Scientist: The site on this Paenibacillus gamma-glutamylcyclotransferase mixes acidic side chains with tyrosines and a hydrophobic patch formed by helices. How does an antibody Fv cover the nonpolar parts while giving the charged and polar groups suitable partners?

The target sequence is: MISVFVYGTLLVGESNHYVVEPYLLSVTTGAVRGSLYQVGDYPALALPAEPDDERIVIGEWLKVTEEGLSAMDILEDYYGPGQTNEYERVWIRDRNGLHEGWVYIWTDVSGLTEITSGSWKAR

The starting Fv is: VH: QITLKESGPTLVKPTQTLTLTCTFSGFSLSTRGMFVSWIRQPPGKALEWLASINRKDKKPYNPSLKSRLTVTKDTSKNQVVLTMTNMDPVDTATYYCARVYILNLDYWGQGTLVTVSS VL: DIQMTQSPSSLSTSVGDRVTITCRASQDIYKLLAWYQQKPGKAPKLLIYDASILQSGVASRFSGSGSGTDFTFTISSLQPEDVATYFCQQAYIIEATFGQGTKLEIK

This is the structural model for those sequences.
């Protein structure tokens, strides 16, 4: 059982949710520290740049099987540490302290337009 | 209406370079999670994966053949090209291209038989 | 490298019989296994993915089961059009590997 924070096209009701749906055990709304950016038809999350960065990203904690994590990795172009990846997969905690797990991030968001609401659904 | 078709030479001499083109329709390689893969099958033998490519130029190769393989794409033409150098009679096989969406090889081309002989 | 070992290599049986083919992975691949049918002179056709899920348009007499390293493919009642070679494939990593195949014939 694996927890993954999603914030874009994998959210319930979004265009790629069906990719994870067969492997989905539970969904809970959540929020993490970070900032959200537009990458064409999908977003990217950046981790806080400084300790005093108070921005948050709204999303969902998905509990999935190993097969679900593998499918999400392929969708996000993540192939492991040290590989050529579009997203990196890192460990993160919810702001509420009740959830932790994986999240897909970009390490460089230079030149991208910020989604200032911190919410893909409210963009 | 998803289709893939392999094209290129059917006879190649030893040491020559093979170039095969996969032309596909009904899907785009620009889709996230999408790969096109090359697989070969020697007569009467098992399938062997050769190479894959996705929209971001992630290009995994079969490790035993990596030094001989190059895969490239032209997304605007819906084409993927395989190049295999230093062909040998043991490389005689039917060569397929196939679509991979997320994890599964769900659509295959008809294949093209490539014979390597003098 | 994930090796796939398939058994038996060939099988001859009668119309209406139950057919069972097994596949073993050299490491845990969870349920990330696919089964293909290849008729003589044709390209492979995906029948089953995720060990047990039928591809759209595949007859219900085909089924699959297993997880981890041991997997089974079953035809509940063999039909004449099922004469083919059947392959398993691990779908755990993009570097696909295949079983050697099982040639199914009707005696």
């Amino acid at each position: 059982m694996i927890s993954v924070f999603v914030y874009g096209t994998l959210l319930v009701g979004e265009s790629n949710h069906y990719v994870v749906e067969p492997y989905l055990l539970s969904v809970t709304t959540g929020a993490v520290r970070g900032s959200l950016y537009q990458v064409g038809d999908y977003p990217a999350l950046a981790l806080p740049a400084e300790p005093d960065d108070e921005r948050i990203v709204i999303g969902e904690w998905l509990k999935v099987t190993e097969e679900g994590l593998s499918a999400m990795d392929i969708l996000e172009d993540y192939y492991g540490p040290g590989q050529t990846n579009e997203y990196e997969r890192v460990w993160i905690r919810d702001r509420n302290g009740l959830h932790e797990g994986w999240v897909y991030i970009w390490t460089d968001v230079s030149g991208l337009t910020e989604i200032t609401s911190g919410s893909w659904k409210a963009r | 209406q998803i289709t893939l078709k392999e094209s290129g030479p059917t006879l190649v001499k030893p040491t020559q370079t093979l170039t095969l083109t996969c032309t596909f329709s009904g899907f785009s390689l620009s889709t996230r999670g999408m790969f096109v893969s090359w697989i070969r099958q020697p007569p009467g033998k098992a399938l062997e994966w050769l190479a894959s490519i996705n929209r971001k130029d992630k290009k995994p190769y079969n490790p035993s053949l990596k030094s001989r393989l190059t895969v490239t794409k032209d997304t605007s033409k819906n084409q993927v090209v395989l190049t295999m150098t230093n062909m040998d009679p043991v490389d005689t096989a039917t060569y397929y291209c196939a679509r991979v969406y997320i994890l599964n090889l769900d659509y295959w081309g008809q294949g093209t038989l490539v014979t390597v002989s003098s | 490298d994930i090796q796939m070992t398939q058994s038996p290599s060939s099988l001859s049986t009668s119309v209406g019989d139950r057919v069972t083919i097994t596949c073993r992975a050299s490491q845990d691949i969870y349920k990330l296994l696919a089964w293909y049918q290849q008729k003589p002179g044709k390209a492979p056709k995906l029948l089953i993915y995720d060990a047990s899920i039928l591809q759209s348009g595949v007859a219900s007499r085909f089924s699959g089961s297993g997880s981890g390293t041991d997997f089974t493919f079953t035809i509940s009642s063999l039909q004449p059009e099922d004469v083919a070679t059947y392959f398993c494939q691990q779908a755990y990593i993009i570097e696909a590997t295949f079983g050697q195949g099982t040639k199914l014939e009707i005696k």

Colleague: We can compare variants, though every structure and effect here comes from a model's predicted interfaces, with nothing measured. H: and L: mark the antibody's heavy and light chains, target residues have no prefix, and numbering runs sequentially along each chain. Each trial alters the template, meaning the best design so far.

Scientist: L:Leu32, in the first light-chain loop, rests against Glu67 on a target helix. What does L:L32R do?

Colleague: It ranks far worse, and the model finds no reliable binding pose. Arginine looks like a natural partner for glutamate, but this spot may need leucine's compact, nonpolar shape.

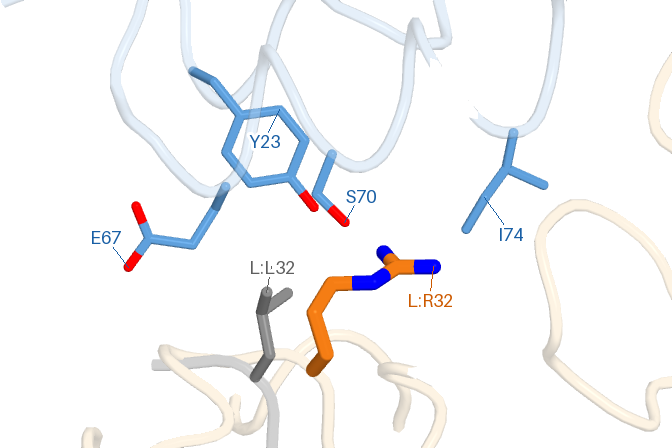
L:L32R near Tyr23, Glu67, Ser70 and Ile74, with the old side chain gray, the new one orange and target residues blue. In every panel, a dashed line is a polar contact in that particular model; the text goes by what most predictions agree on, which may be fewer bonds.

Scientist: Its neighbor L:Lys31 also lies against Glu67, and they share a backbone hydrogen bond. What about L:K31I?

Colleague: Computed binding goes down sharply, leaving the complex uncertain. Isoleucine removes a positive charge beside the acid, and its branching close to the backbone may disturb the hydrogen bond.

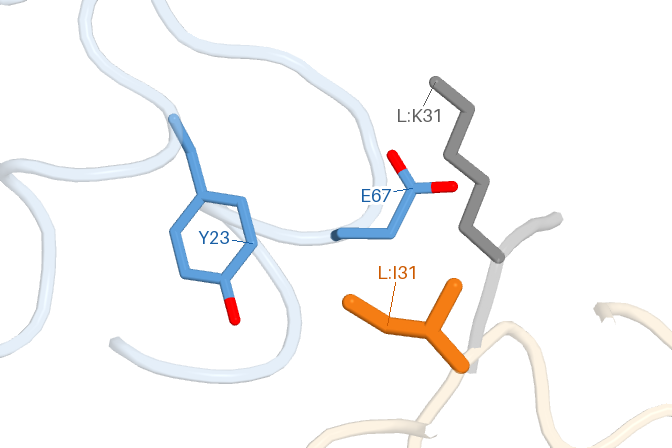
L:K31I with the target's Tyr23 and Glu67.

Scientist: L:Ile53, in the second light-chain loop, has no consistent contact with the target. How does L:I53R fare?

Colleague: It is superior by the score and becomes the template. The arginine donates a hydrogen bond to the backbone of Pro22. The gain probably comes from its reach and polar tip, both of which isoleucine lacks.

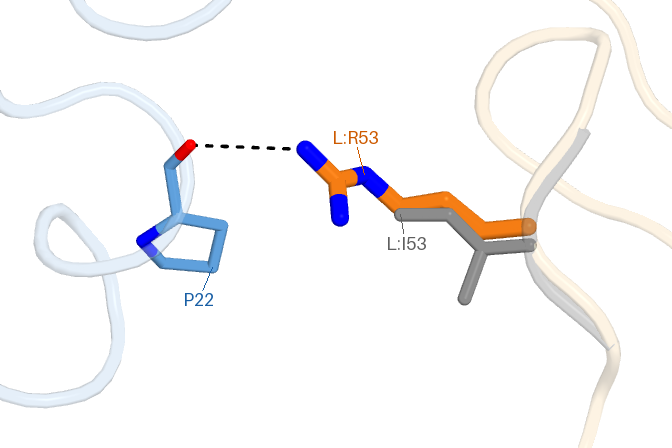
L:I53R with the target's Pro22.

Scientist: In the first heavy-chain loop, H:Phe35 leans on Tyr79, a target loop residue. And with H:F35K?

Colleague: That brings a large predicted loss, with no dependable placement of the antibody. The ring may support the surrounding antibody loops as well as meeting the tyrosine, a job poorly suited to a flexible, charged lysine.

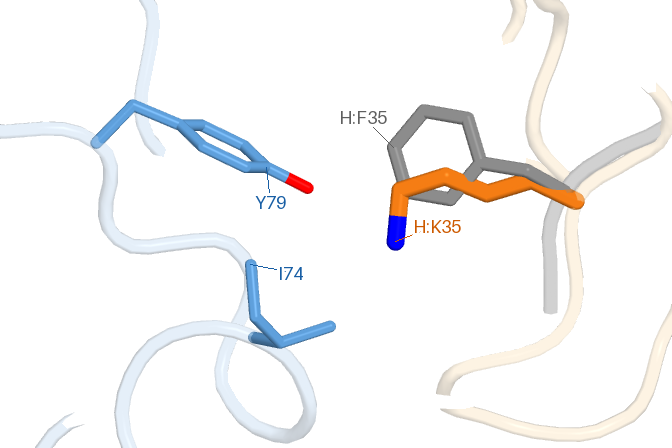
H:F35K laid onto the template's pose, with Ile74 and Tyr79.

Scientist: L:Asp50, in the second light-chain loop, sits against Tyr23 and hydrogen-bonds to it. What happens with L:D50E?

Colleague: The variant is far inferior by the score, and its pose is unresolved. The charge is the same, so the extra methylene likely puts the carboxylate out of position for the tyrosine.

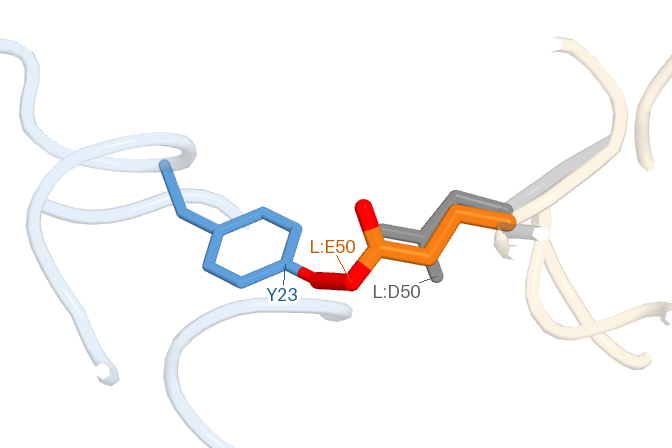
L:D50E with the target's Tyr23.

Scientist: H:Lys58, in the second heavy-chain loop, lies along Tyr79. What follows from H:K58N?

Colleague: It ranks much worse. Asparagine still touches Tyr79, but H:Phe35 loses that tyrosine and H:Ile102 loses Ile74. Lysine's length or charge may help seat the antibody, although these contact shifts alone don't explain so large a drop.

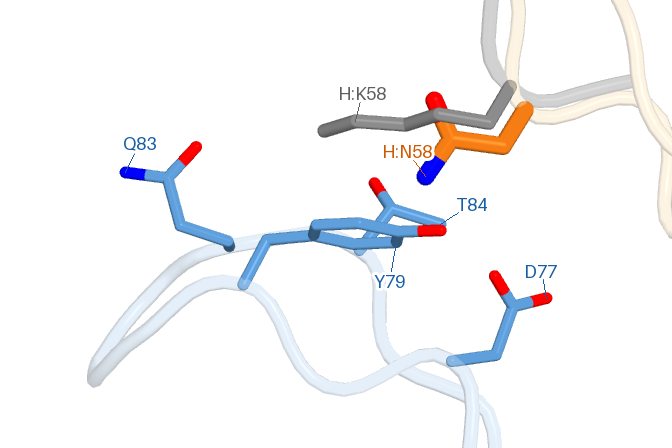
H:K58N with Asp77, Tyr79, Gln83 and Thr84.

Scientist: In the same loop, H:Lys56 rests on Glu86. How does H:K56N compare?

Colleague: Computed binding goes up, so this change joins L:I53R in the template. Asparagine hydrogen-bonds to both Asp77 and Glu86, while the contact between H:Phe35 and Tyr79 disappears. A short, well-placed amide seems to serve these acids better than a mobile positive charge.

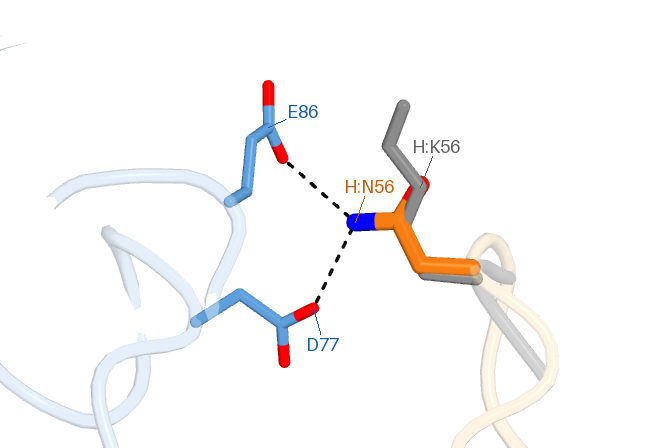
H:K56N with the target's Asp77 and Glu86.

Scientist: Nearby, H:Asn54 also hydrogen-bonds to Asp77. What does H:N54Q give?

Colleague: A steep predicted loss, and no trustworthy pose. Glutamine carries the same amide one carbon farther out, which suggests that the bond to Asp77 depends on exact reach.

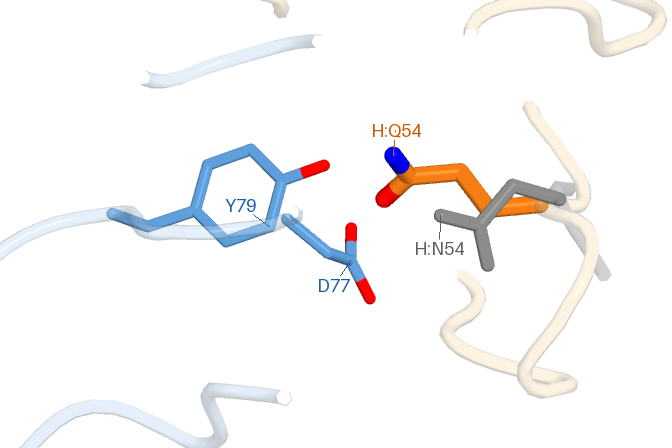
H:N54Q laid onto the template's pose, with Asp77 and Tyr79.

Scientist: H:Arg32, in the first heavy-chain loop, forms a salt bridge with Glu76, hydrogen-bonds to Thr9 and presses against Tyr42 and Leu75. What about H:R32Y?

Colleague: It ranks far below the template, and the model cannot settle on a complex. Tyrosine can pack and hydrogen-bond, but it cannot form the salt bridge, and its rigid ring probably fits poorly where arginine bends into place.

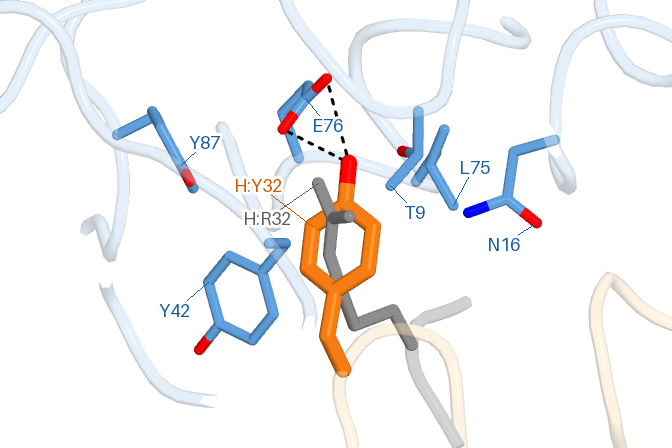
H:R32Y with Thr9, Tyr42, Leu75 and Glu76.

Scientist: Next door, H:Gly33 only grazes Ile74 and Leu75. How does H:G33R turn out?

Colleague: Computed binding falls a long way, with no convincing pose. There is probably little room for a large, charged side chain against these hydrophobic residues, and the loop may also need glycine's flexibility.

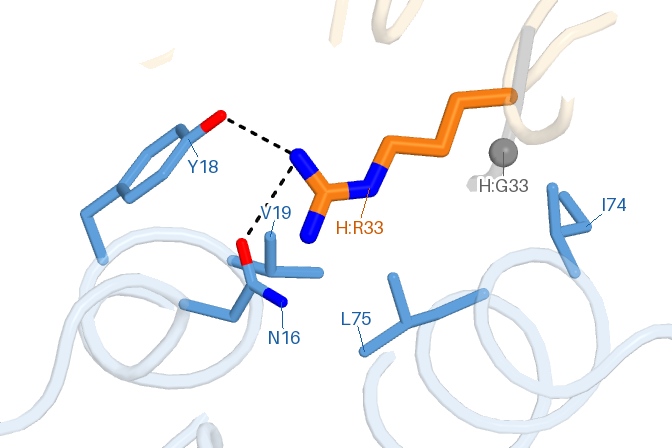
H:G33R with Asn16, Tyr18, Val19, Ile74 and Leu75.

Scientist: Back at L:Asp50, which still packs and hydrogen-bonds with Tyr23, what does L:D50Y do?

Colleague: It is greatly inferior by the score, and the docking is uncertain. Two tyrosines could stack in principle, but the ring is likely too bulky here, and it removes the carboxylate.

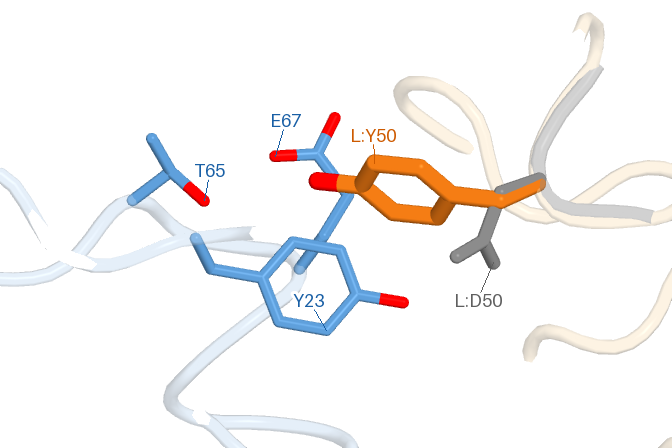
L:D50Y laid onto the template's pose, with Tyr23, Thr65 and Glu67.

Scientist: And L:D50I, which puts a branched aliphatic side chain opposite Tyr23?

Colleague: The predicted loss is again large, with no reliable pose. Isoleucine is nearer aspartate in size, but its side chain cannot hydrogen-bond. Together with glutamate and tyrosine, it suggests that the position needs both short reach and a polar acceptor.

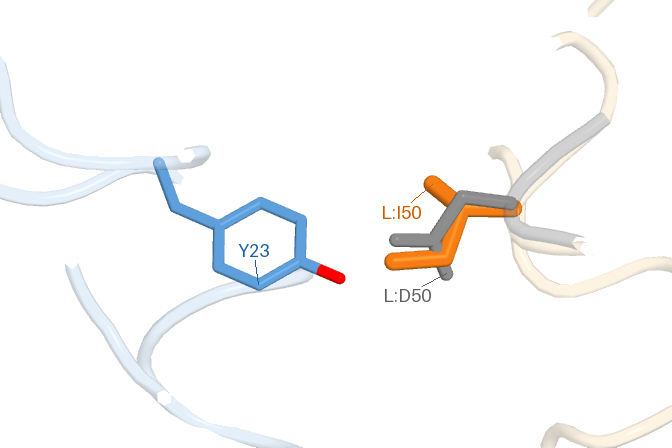
L:D50I laid onto the template's pose, with Tyr23.

Scientist: H:Val100, in the third heavy-chain loop, makes no lasting target contact. What comes of H:V100K?

Colleague: It ranks better and is carried into the template. Lysine makes no lasting contact either, but H:Phe35 regains Tyr79, H:Leu103 moves onto Ser70 and Ala71, and both H:Ile102 and H:Leu103 leave Ile74. The effect may be indirect, through loop shape or attraction to the acidic surface, but the contacts don't settle it.

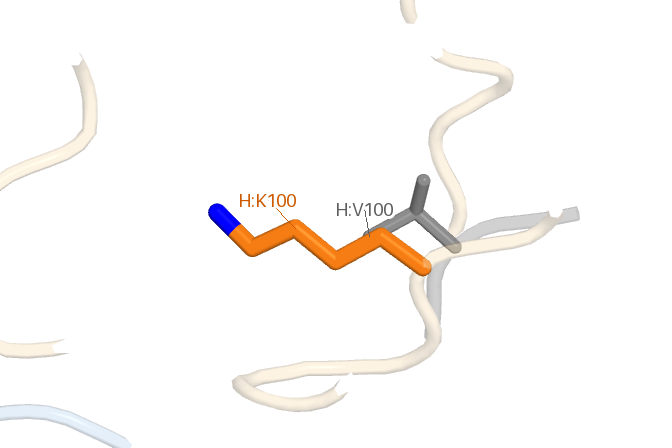
H:V100K, with no target residue close enough to be drawn.

Scientist: With H:Leu103 now against Ser70 and Ala71, what does H:L103M do?

Colleague: The ranking is essentially unchanged, so the template keeps leucine. Methionine touches Ala71 and Ile74, and H:Ile102 recovers Ile74. This helix face seems to accept either hydrophobic arrangement.

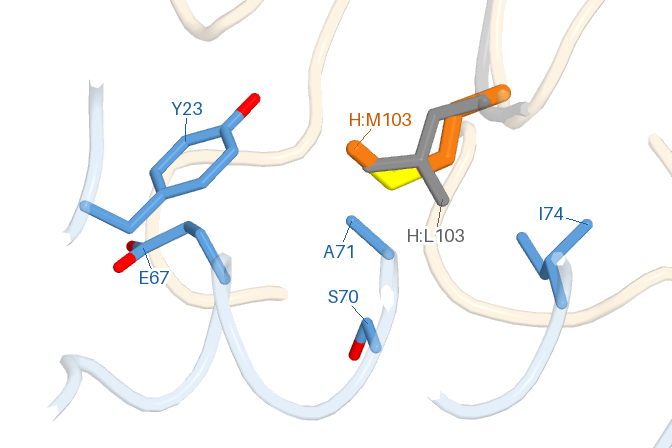
H:L103M with Tyr23, Glu67, Ser70, Ala71 and Ile74.

Scientist: H:Ile102 nestles among Val19, Ala71 and Leu75. What is the effect of H:I102G?

Colleague: Computed binding drops heavily, and the pose becomes unreliable. Glycine has no side chain, so it presumably leaves this hydrophobic patch unfilled and loosens the loop.

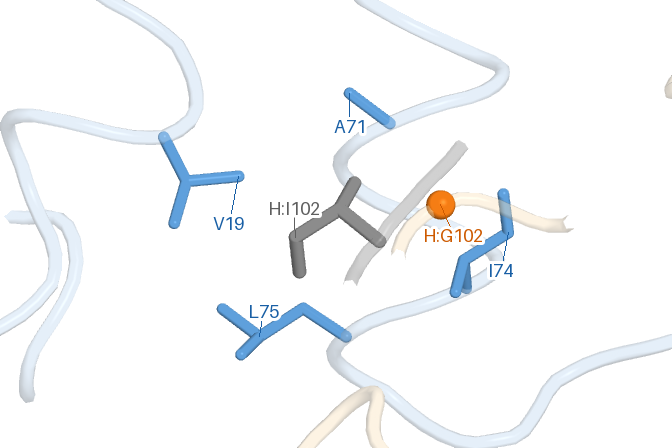
H:I102G with Val19, Ala71, Ile74 and Leu75.

Scientist: L:Arg53 lies against Pro22 and hydrogen-bonds to its backbone. How about L:R53K?

Colleague: It is about level by the score, and arginine stays. Lysine only brushes Pro22 and Tyr23, without that hydrogen bond. Arginine's advantage over isoleucine may therefore owe more to being long and positive than to the bond itself.

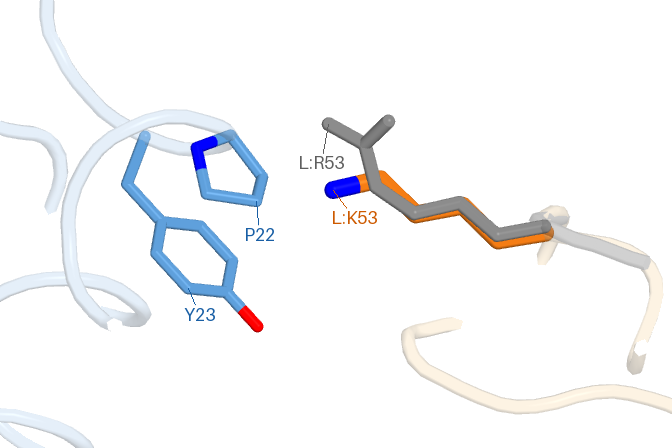
L:R53K with the target's Pro22 and Tyr23.

Scientist: Which design ranks highest overall?

Colleague: The one carrying L:I53R + H:K56N + H:V100K. It is far superior to the start by the score, and its interface is predicted with confidence.

Its sequence is: VH: QITLKESGPTLVKPTQTLTLTCTFSGFSLSTRGMFVSWIRQPPGKALEWLASINRNDKKPYNPSLKSRLTVTKDTSKNQVVLTMTNMDPVDTATYYCARKYILNLDYWGQGTLVTVSS VL: DIQMTQSPSSLSTSVGDRVTITCRASQDIYKLLAWYQQKPGKAPKLLIYDASRLQSGVASRFSGSGSGTDFTFTISSLQPEDVATYFCQQAYIIEATFGQGTKLEIK

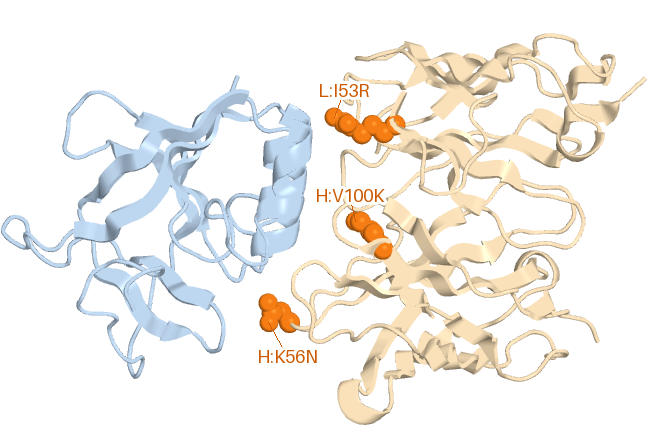
The whole final complex, with the target pale blue, the antibody pale orange and side chains that differ from the start as orange spheres.

Scientist: So what does this target want from a binder?

Colleague: Around its acids, the predictions favor carefully placed hydrogen-bond donors. H:Arg32 and H:Arg55 form salt bridges with Glu76 and Glu86 respectively, while the short amides of H:Asn54 and H:Asn56 meet Asp77, the latter also reaching Glu86. The hydrophobic patch favors nonpolar bulk at H:Ile102, with leucine or methionine beside it.

The target's tyrosines take varied partners: H:Tyr101 on Tyr18, the short carboxylate of L:Asp50 on Tyr23, and H:Phe35, H:Lys58 and L:Ile94 around Tyr79. L:Lys31 and L:Leu32 cover Glu67. Long, positive side chains are favored at L:Arg53 and, without direct contact, at H:Lys100. The roles of H:Arg55, H:Tyr101 and L:Ile94 rest on modelled contacts alone.

The predictions argue against lengthening H:Asn54, replacing L:Asp50, crowding H:Gly33 or stripping H:Ile102, and against giving up the long, positive side chains of H:Arg32, H:Lys58 and L:Lys31. Acidic as the site is, they also disfavor trading the packing of L:Leu32 or H:Phe35 for a positive charge.